# Mutating a minibinder against a response regulator

The target was a response regulator from Dyadobacter alkalitolerans.

Target sequence: MFIKTLLKMHILIAEDDQDDQEIIKLALDRLDVNISLKMVENGQQALDYLSLLADDQLPCMAILDMNMPVMNGLQTLELMNAQQRCKQIPKVIFSTSDSADYKAKSLDHGAVDYVVKPLSLKEFVVCLDKMIDYCRGK

Starting binder sequence: SLTEEDVLDRIEQFTQAARDLGYSDDEIAEMLLFILDGIPIDSPEGRREAVLGLRYRLKRAREARARQ

Folding the sequences together gives this model.
């Protein structure tokens, strides 16, 4: 029982906006998947959290908001990819912007996807369902 | 806890705020239908989700207008 709890898959989410955090949590609840969330509010907190984990406790993927205070999504992406133990974690940039430039930069810096934040809870459920495929069978 | 009347008040607040941002009544109606689709406001959980959805969509609308 204890070992199974320690091996439960989780997604790291860096998102500073509490409404966005709440919608993401509700959307994941509706998917009824056995994946937990670790929410942090900026890129530095994401890196600090990862530094506390053993290699077998690393998240199965990370979702990084593009715009965060202290350390933004692209900076976080770059620093994670500079660490060998974090390089294998699939990283998705999550943004309110549909800019082709931001998308190109994100993919060039090693994001596996660039996803525009949906406008409704219904769309968040669909969007998150597709993103968590990186945890299900990459 | 949120009542059905509370949700209706938040819809009216959303409508007025979106008008102040320059959205047409047709655009606002479409936003509201999209936000509220499939959310049962006869339950406390549904009412909370409706209020969150309205607040989130208005935040996104304000962000979009600030870029202009």
């Amino acid at each position: 029982m204890f070992i199974k709890t320690l091996l439960k898959m989780h997604i790291l989410i860096a998102e500073d906006d509490q409404d966005d955090q709440e919608i993401i949590k509700l959307a994941l609840d509706r998917l009824d998947v056995n994946i937990s969330l670790k929410m942090v509010e900026n890129g530095q907190q994401a890196l600090d959290y990862l530094s506390l984990l053993a290699d077998d406790q690393l998240p199965c993927m990370a979702i990084l908001d593009m715009n965060m205070p202290v350390m933004n999504g692209l900076q976080t992406l770059e620093l994670m990819n500079a660490q060998q133990r974090c390089k294998q974690i699939p990283k998705v940039i999550f943004s309110t912007s549909d800019s082709a430039d931001y998308k190109a930069k994100s993919l060039d810096h090693g994001a596996v996807d660039y996803v525009v934040k949906p406008l409704s809870l219904k769309e968040f459920v669909v969007c998150l369902d597709k993103m968590i495929d990186y945890c299900r069978g990459k | 806890s949120l009542t059905e009347e509370d949700v209706l008040d938040r819809i009216e607040q959303f409508t007025q705020a979106a008008r102040d941002l320059g959205y047409s009544d047709d655009e606002i109606a479409e936003m509201l239908l999209f936000i509220l689709d499939g959310i049962p406001i006869d339950s406390p959980e549904g009412r909370r989700e409706a209020v969150l959805g309205l607040r989130y969509r208005l935040k996104r609308a304000r962000e979009a207008r600030a870029r202009q």

All structures and outcomes here came from computational prediction, not from an assay.

## E to R at position 49, R to L at position 60

Within the binder, these helix 3 mutations greatly decreased predicted affinity. Binder E49 had formed a salt bridge with target R30, while binder R60 had hydrogen-bonded to the backbone of target K117 and P118. The candidate could not be placed reliably on the target. Arginine at 49 would face a like charge, and a leucine side chain cannot donate hydrogen bonds, so either mutation could have been responsible.

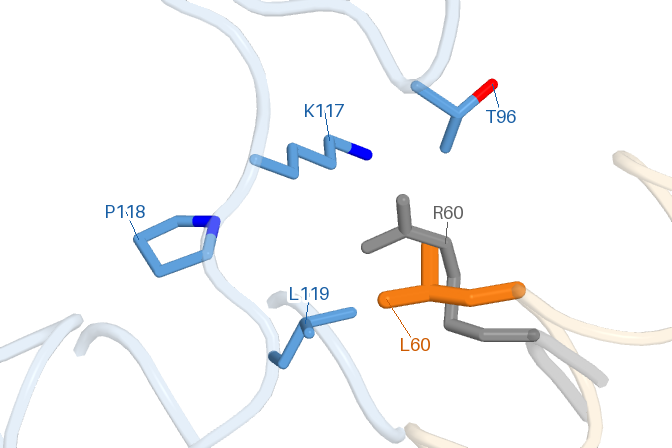
R to L at position 60, with the old side chain gray, the new one orange, and target T96, K117, P118 and L119 blue. Only one of the repeated predictions is pictured each time, with dashes for its possible hydrogen bonds; a bond that most other predictions lack is treated as absent in the text.

## F to W at position 34, E to R at position 49

Under these mutations, the modelled interface became weaker than that of the starting design. In binder helix 2, F34 had rested against target S120 and E123, but where the larger tryptophan lay was unclear because the binding arrangement was uncertain. Charge reversal opposite target R30 was again a plausible cause.

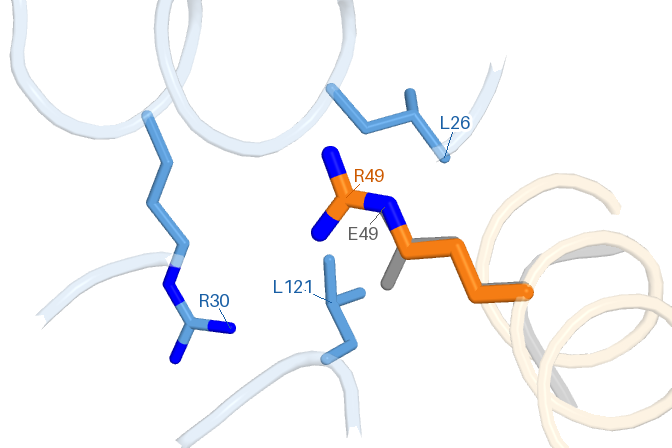
E to R at position 49, with target L26, R30 and L121.

## L to R at position 21, K to R at position 59

In predicted binding, the starting design held a large advantage over this candidate. Binder L21, in helix 1, had made no consistent target contact, whereas K59, in helix 3, had formed salt bridges with target D17 and D20. No dependable complex emerged. Arginine preserved the charge at 59, so its shape may have fitted poorly, or the new charge at 21 may have disturbed the binder's fold.

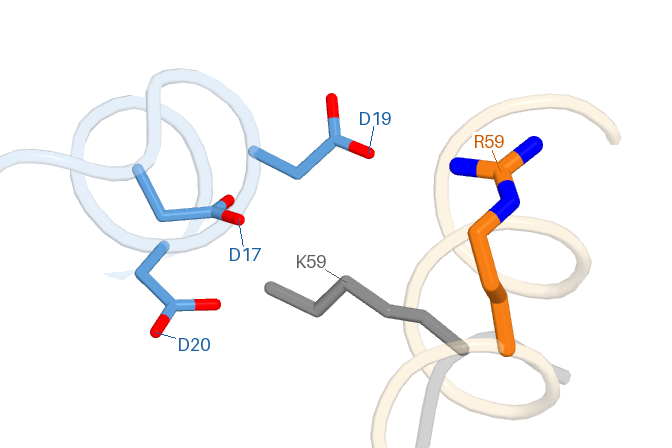
K to R at position 59, with the candidate overlaid on the earlier design's pose beside target D17, D19 and D20.

## E to A at position 5, F to S at position 34

With these mutations in place, the binder was predicted to outbind the starting design. Position 5, in helix 1, had no regular target partner before or after. Binder S34 only grazed target S120, giving up the phenylalanine's contact with target E123, and binder K59 lost its packing against target D17. These losses did not explain the gain, although a small polar residue may have suited that polar patch. The candidate became the working design.

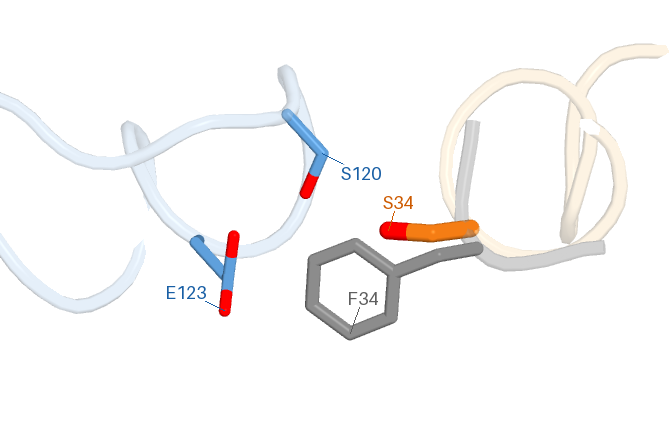
F to S at position 34, with target S120 and E123.

## R to L at positions 48 and 55

Predicted binding was impaired in this helix 3 candidate. Binder R48 had lacked a steady partner in the working design, and L48 now lay against target L26 and R30. Binder L55 met target E22 but lost the arginine's salt bridge to target D19. Neighboring contacts shifted too, with binder L52 moving from target D19 and E22 to L26. The new hydrophobic packing may not have repaid the lost charge pair.

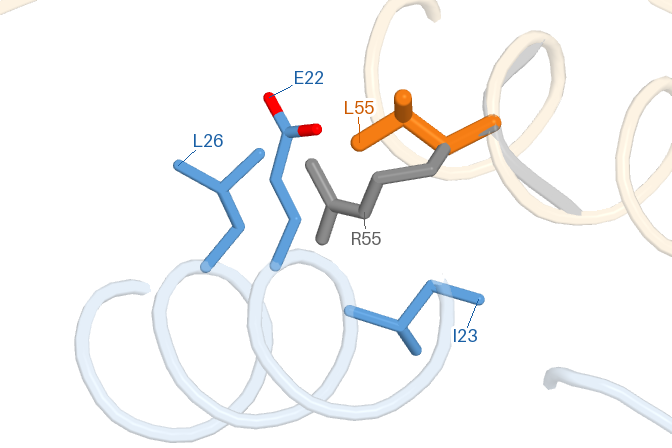
R to L at position 55, with the old binder overlaid on the new pose beside target E22, I23 and L26.

## S to T at position 43, E to L at position 45

These mutations increased the binder's predicted affinity. Neither position 43, in a loop, nor position 45, in helix 3, consistently engaged the target before or after, but binder L52 gained contact with target L26. The benefit may have been indirect, perhaps through the seating of helix 3. Both mutations entered the working design.

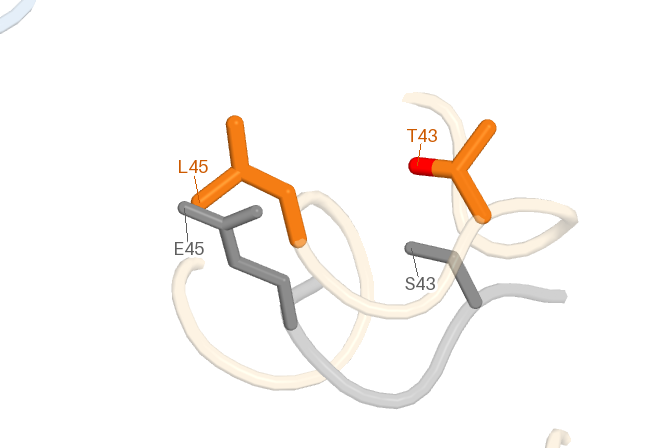
S to T at position 43 and E to L at position 45, with no target residue near enough to be drawn.

## S to E at position 34, Y to W at position 56

Under this pair, the computed interface became much weaker. In binder helix 3, Y56 had nestled against target I23, L119 and F124 and hydrogen-bonded to the backbone of target P118. W56 kept that packing and extended it to target D20, P118 and S120, but lost the hydrogen bond. Binder E34 lost the serine's light contact with target S120. Broader packing may have been a poor substitute for the hydrogen bond, though the glutamate could also have contributed.

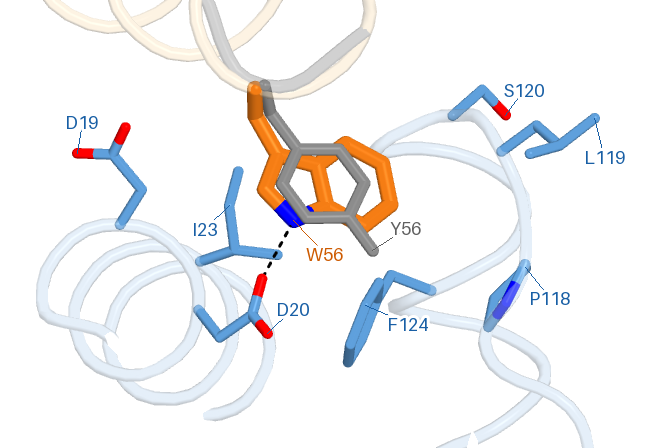
Y to W at position 56, with target residues including I23, P118, L119 and F124.

## I to E at position 39, E to R at position 49

The predicted advantage lay heavily with the working design. Binder I39, in a loop, had brushed target R30, the salt-bridge partner of binder E49. The candidate's position on the target was unresolved. If repulsion between binder R49 and target R30 was the problem, a nearby glutamate did not rescue it.

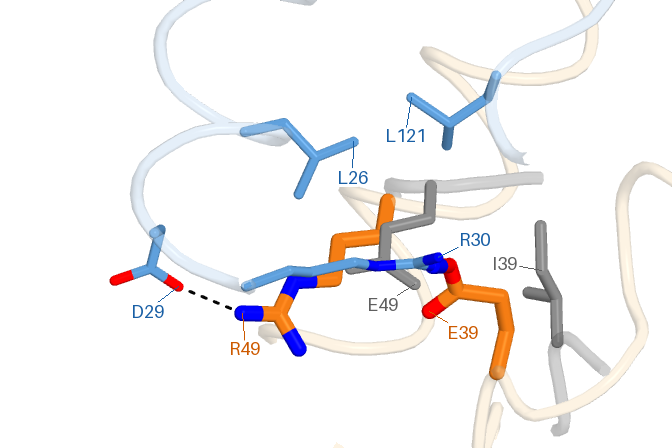
I to E at position 39 and E to R at position 49, with target L26, D29, R30 and L121.

## D to I at position 37, Y to V at position 56

With these mutations, the binder was predicted to fall far short of the working design. Binder D37, in a loop, had paired with target K122, an attraction that uncharged isoleucine could not supply. Valine at 56 lacked both the tyrosine's reach toward the target's hydrophobic patch and its hydroxyl. Either loss could have mattered, but the modelled complex was too uncertain to show new contacts.

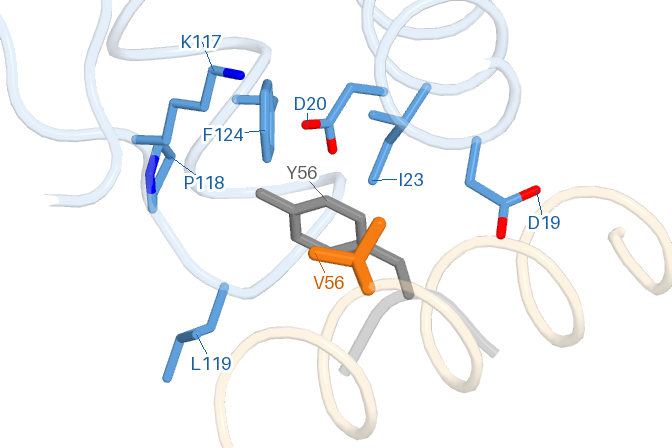
Y to V at position 56, with target residues including I23, P118, L119 and F124.

## E to N at position 49, R to V at position 60

Computed binding was severely impaired, and no reliable arrangement was found. Asparagine removed the charge opposite target R30 without reversing it. Valine could not reproduce the hydrogen bonds from binder R60 to the target backbone, and was probably too short to match its packing against target T96 and L119. This suggested that losing attractions was costly even without added repulsion.

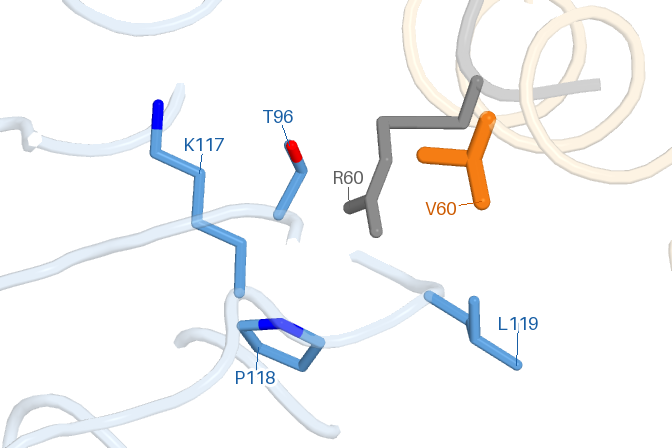
R to V at position 60, with target T96, K117, P118 and L119.

## I to P at position 39, R to E at position 57

These mutations left predicted affinity about the same. Binder P39 skimmed target R30 as isoleucine had. In helix 3, binder R57 had leaned on target L119, whereas E57 met target S120 and hydrogen-bonded to the backbone of target L121.

Elsewhere, binder M31 reached target L119, and binder S34 gained hydrogen bonds to the backbone of target L121 and K122, while binder E49, L52 and Y56 each lost some packing. Gains and losses apparently balanced, and the mutations were not kept.

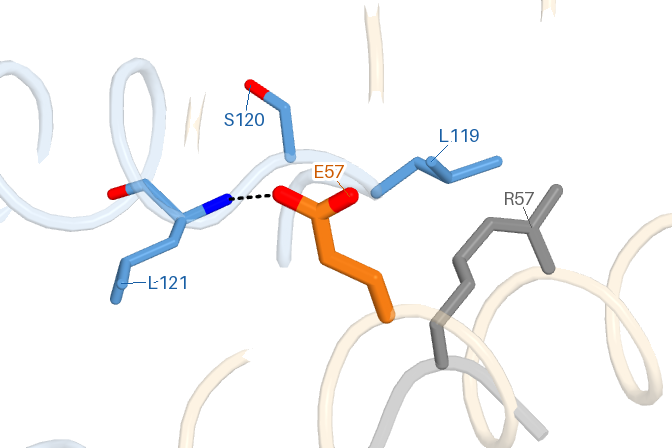
R to E at position 57, with target L119, S120 and L121.

## Y to W at position 56, K to R at position 59

Under these mutations, the predicted interface became far weaker, and its geometry was uncertain. Both preserved chemical class, but the larger side chains may have disrupted the tyrosine's hydrogen bond to target P118 or the lysine's fit against target D17 and D20. Each had appeared in an earlier losing candidate, though never alone.

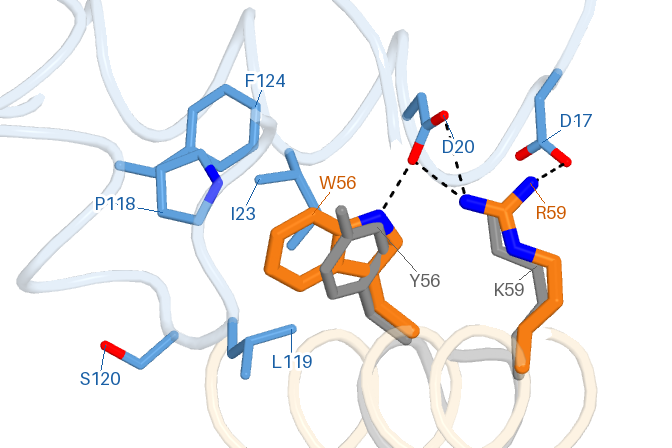
Y to W at position 56 and K to R at position 59, with target residues including D17, D20, I23 and P118.

## L to A at position 52, R to K at position 65

With these helix 3 mutations in place, the binder was predicted to outbind the working design by a wide margin. Binder L52 had pressed against target E22, I23 and L26, whereas A52 only brushed E22 and L26. Position 65 had no lasting target contact in either form.

Meanwhile, binder R48 and E49 gained packing against target L26, and binder Y56 against target D20. Removing bulk at 52 may have let its neighbors settle closer, although its effect was not isolated. Both mutations were carried forward.

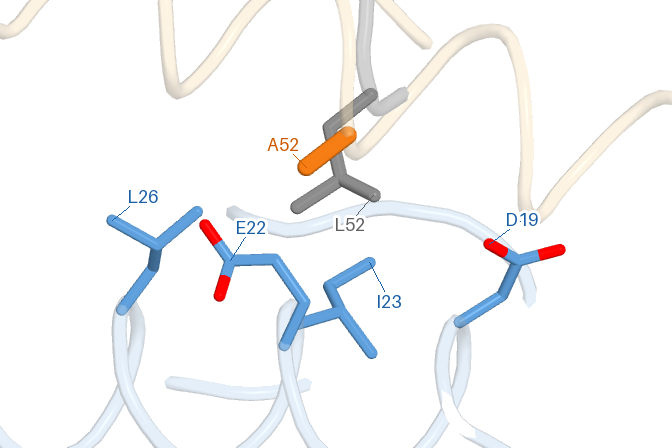
L to A at position 52, with target D19, E22, I23 and L26.

## R to P at position 48, A to V at position 52

Against this candidate, the working design had a large advantage in computed binding. Binder R48 had formed a salt bridge with target E22 and lain against target L26, but the replacements could not be located with confidence. Proline removed the charge and may have distorted helix 3, while branched valine may have crowded the space that alanine had freed.

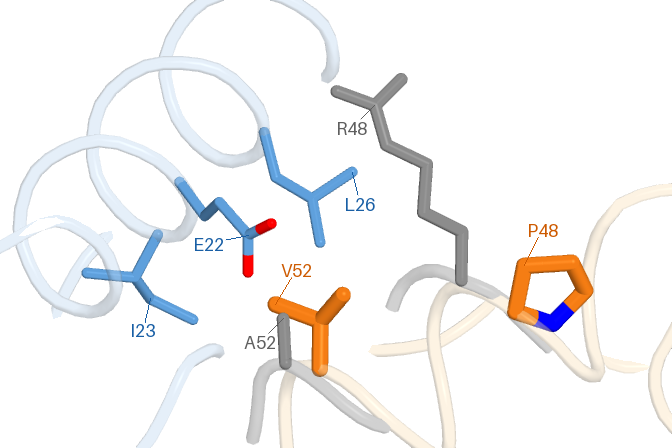
R to P at position 48 and A to V at position 52, with target E22, I23 and L26.

## R to L at position 48, Y to N at position 56

Modelled binding was greatly impaired, leaving no trustworthy view of the new contacts. Leucine could not keep the salt bridge to target E22. Asparagine could form hydrogen bonds but had no aromatic ring to cover target I23, L119 and F124, so lost hydrophobic packing was another plausible cause.

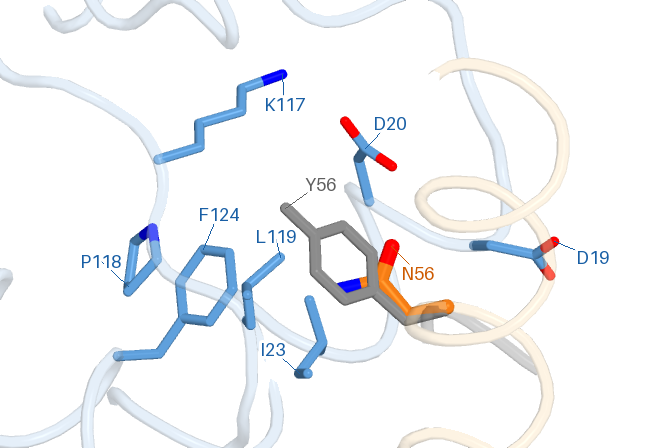
Y to N at position 56, with the candidate overlaid on the earlier design's pose beside target residues including I23, P118, L119 and F124.

## E to G at position 49, R to K at position 55

These mutations sharply decreased predicted affinity. Binder K55 retained the packing and salt bridge with target D19. Binder G49, however, lost the salt bridge to target R30 and scarcely reached target L26 and L121, although binder I39 gained contact with the latter. Glycine, which also tends to destabilize helices, was the likelier cause.

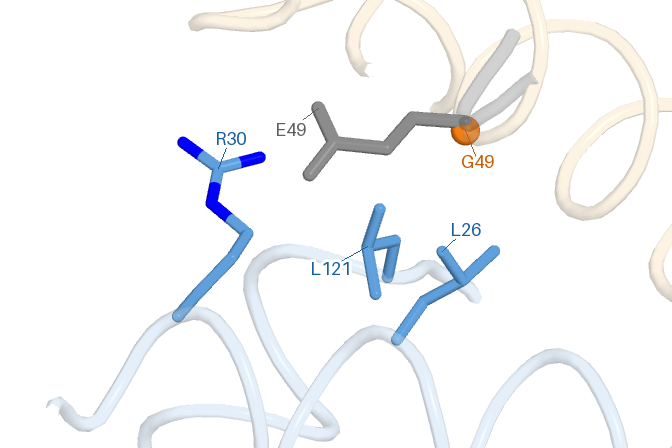
E to G at position 49, with target L26, R30 and L121.

## The final design and what the target favored

The best design combined E to A at position 5, F to S at position 34, S to T at position 43, E to L at position 45, L to A at position 52 and R to K at position 65. Its predicted binding was far better than at the start, and its interface was modelled with confidence.

Final binder sequence: SLTEADVLDRIEQFTQAARDLGYSDDEIAEMLLSILDGIPIDTPLGRREAVAGLRYRLKRAREAKARQ

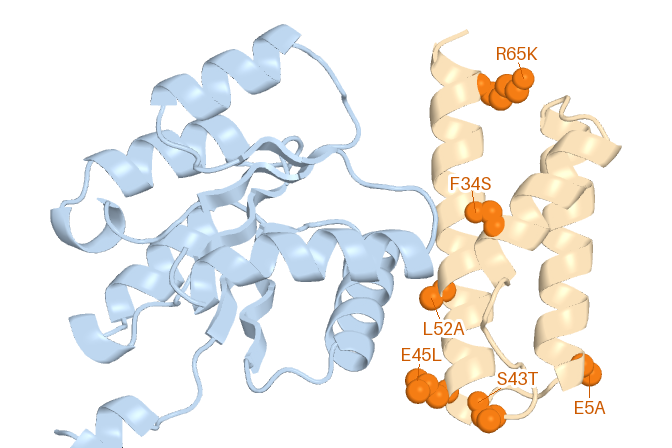
The final complex, with the target pale blue, the binder pale orange, and side chains that differ from the start as orange spheres.

The predictions favored an interface carried by binder helix 3, with complementary charges around a hydrophobic patch. Binder R48 paired with target E22, binder R55 with target D19, and binder K59 with target D17 and D20. The binder's acidic E49 and loop residue D37 met target R30 and K122, respectively. Binder Y56 supplied a ring for target I23, L119 and F124, which binder R57 flanked at L119, and both Y56 and the long R60 hydrogen-bonded to the target backbone.

Small residues at binder positions 34 and 52 accompanied predicted gains, while extra packing did not guarantee them. Because mutations came in pairs, each individual preference remained an inference. The predictions favored keeping the charged partners, and argued most consistently against replacing binder R48, E49, R55, Y56, K59 or R60, even where a similar side chain was tried.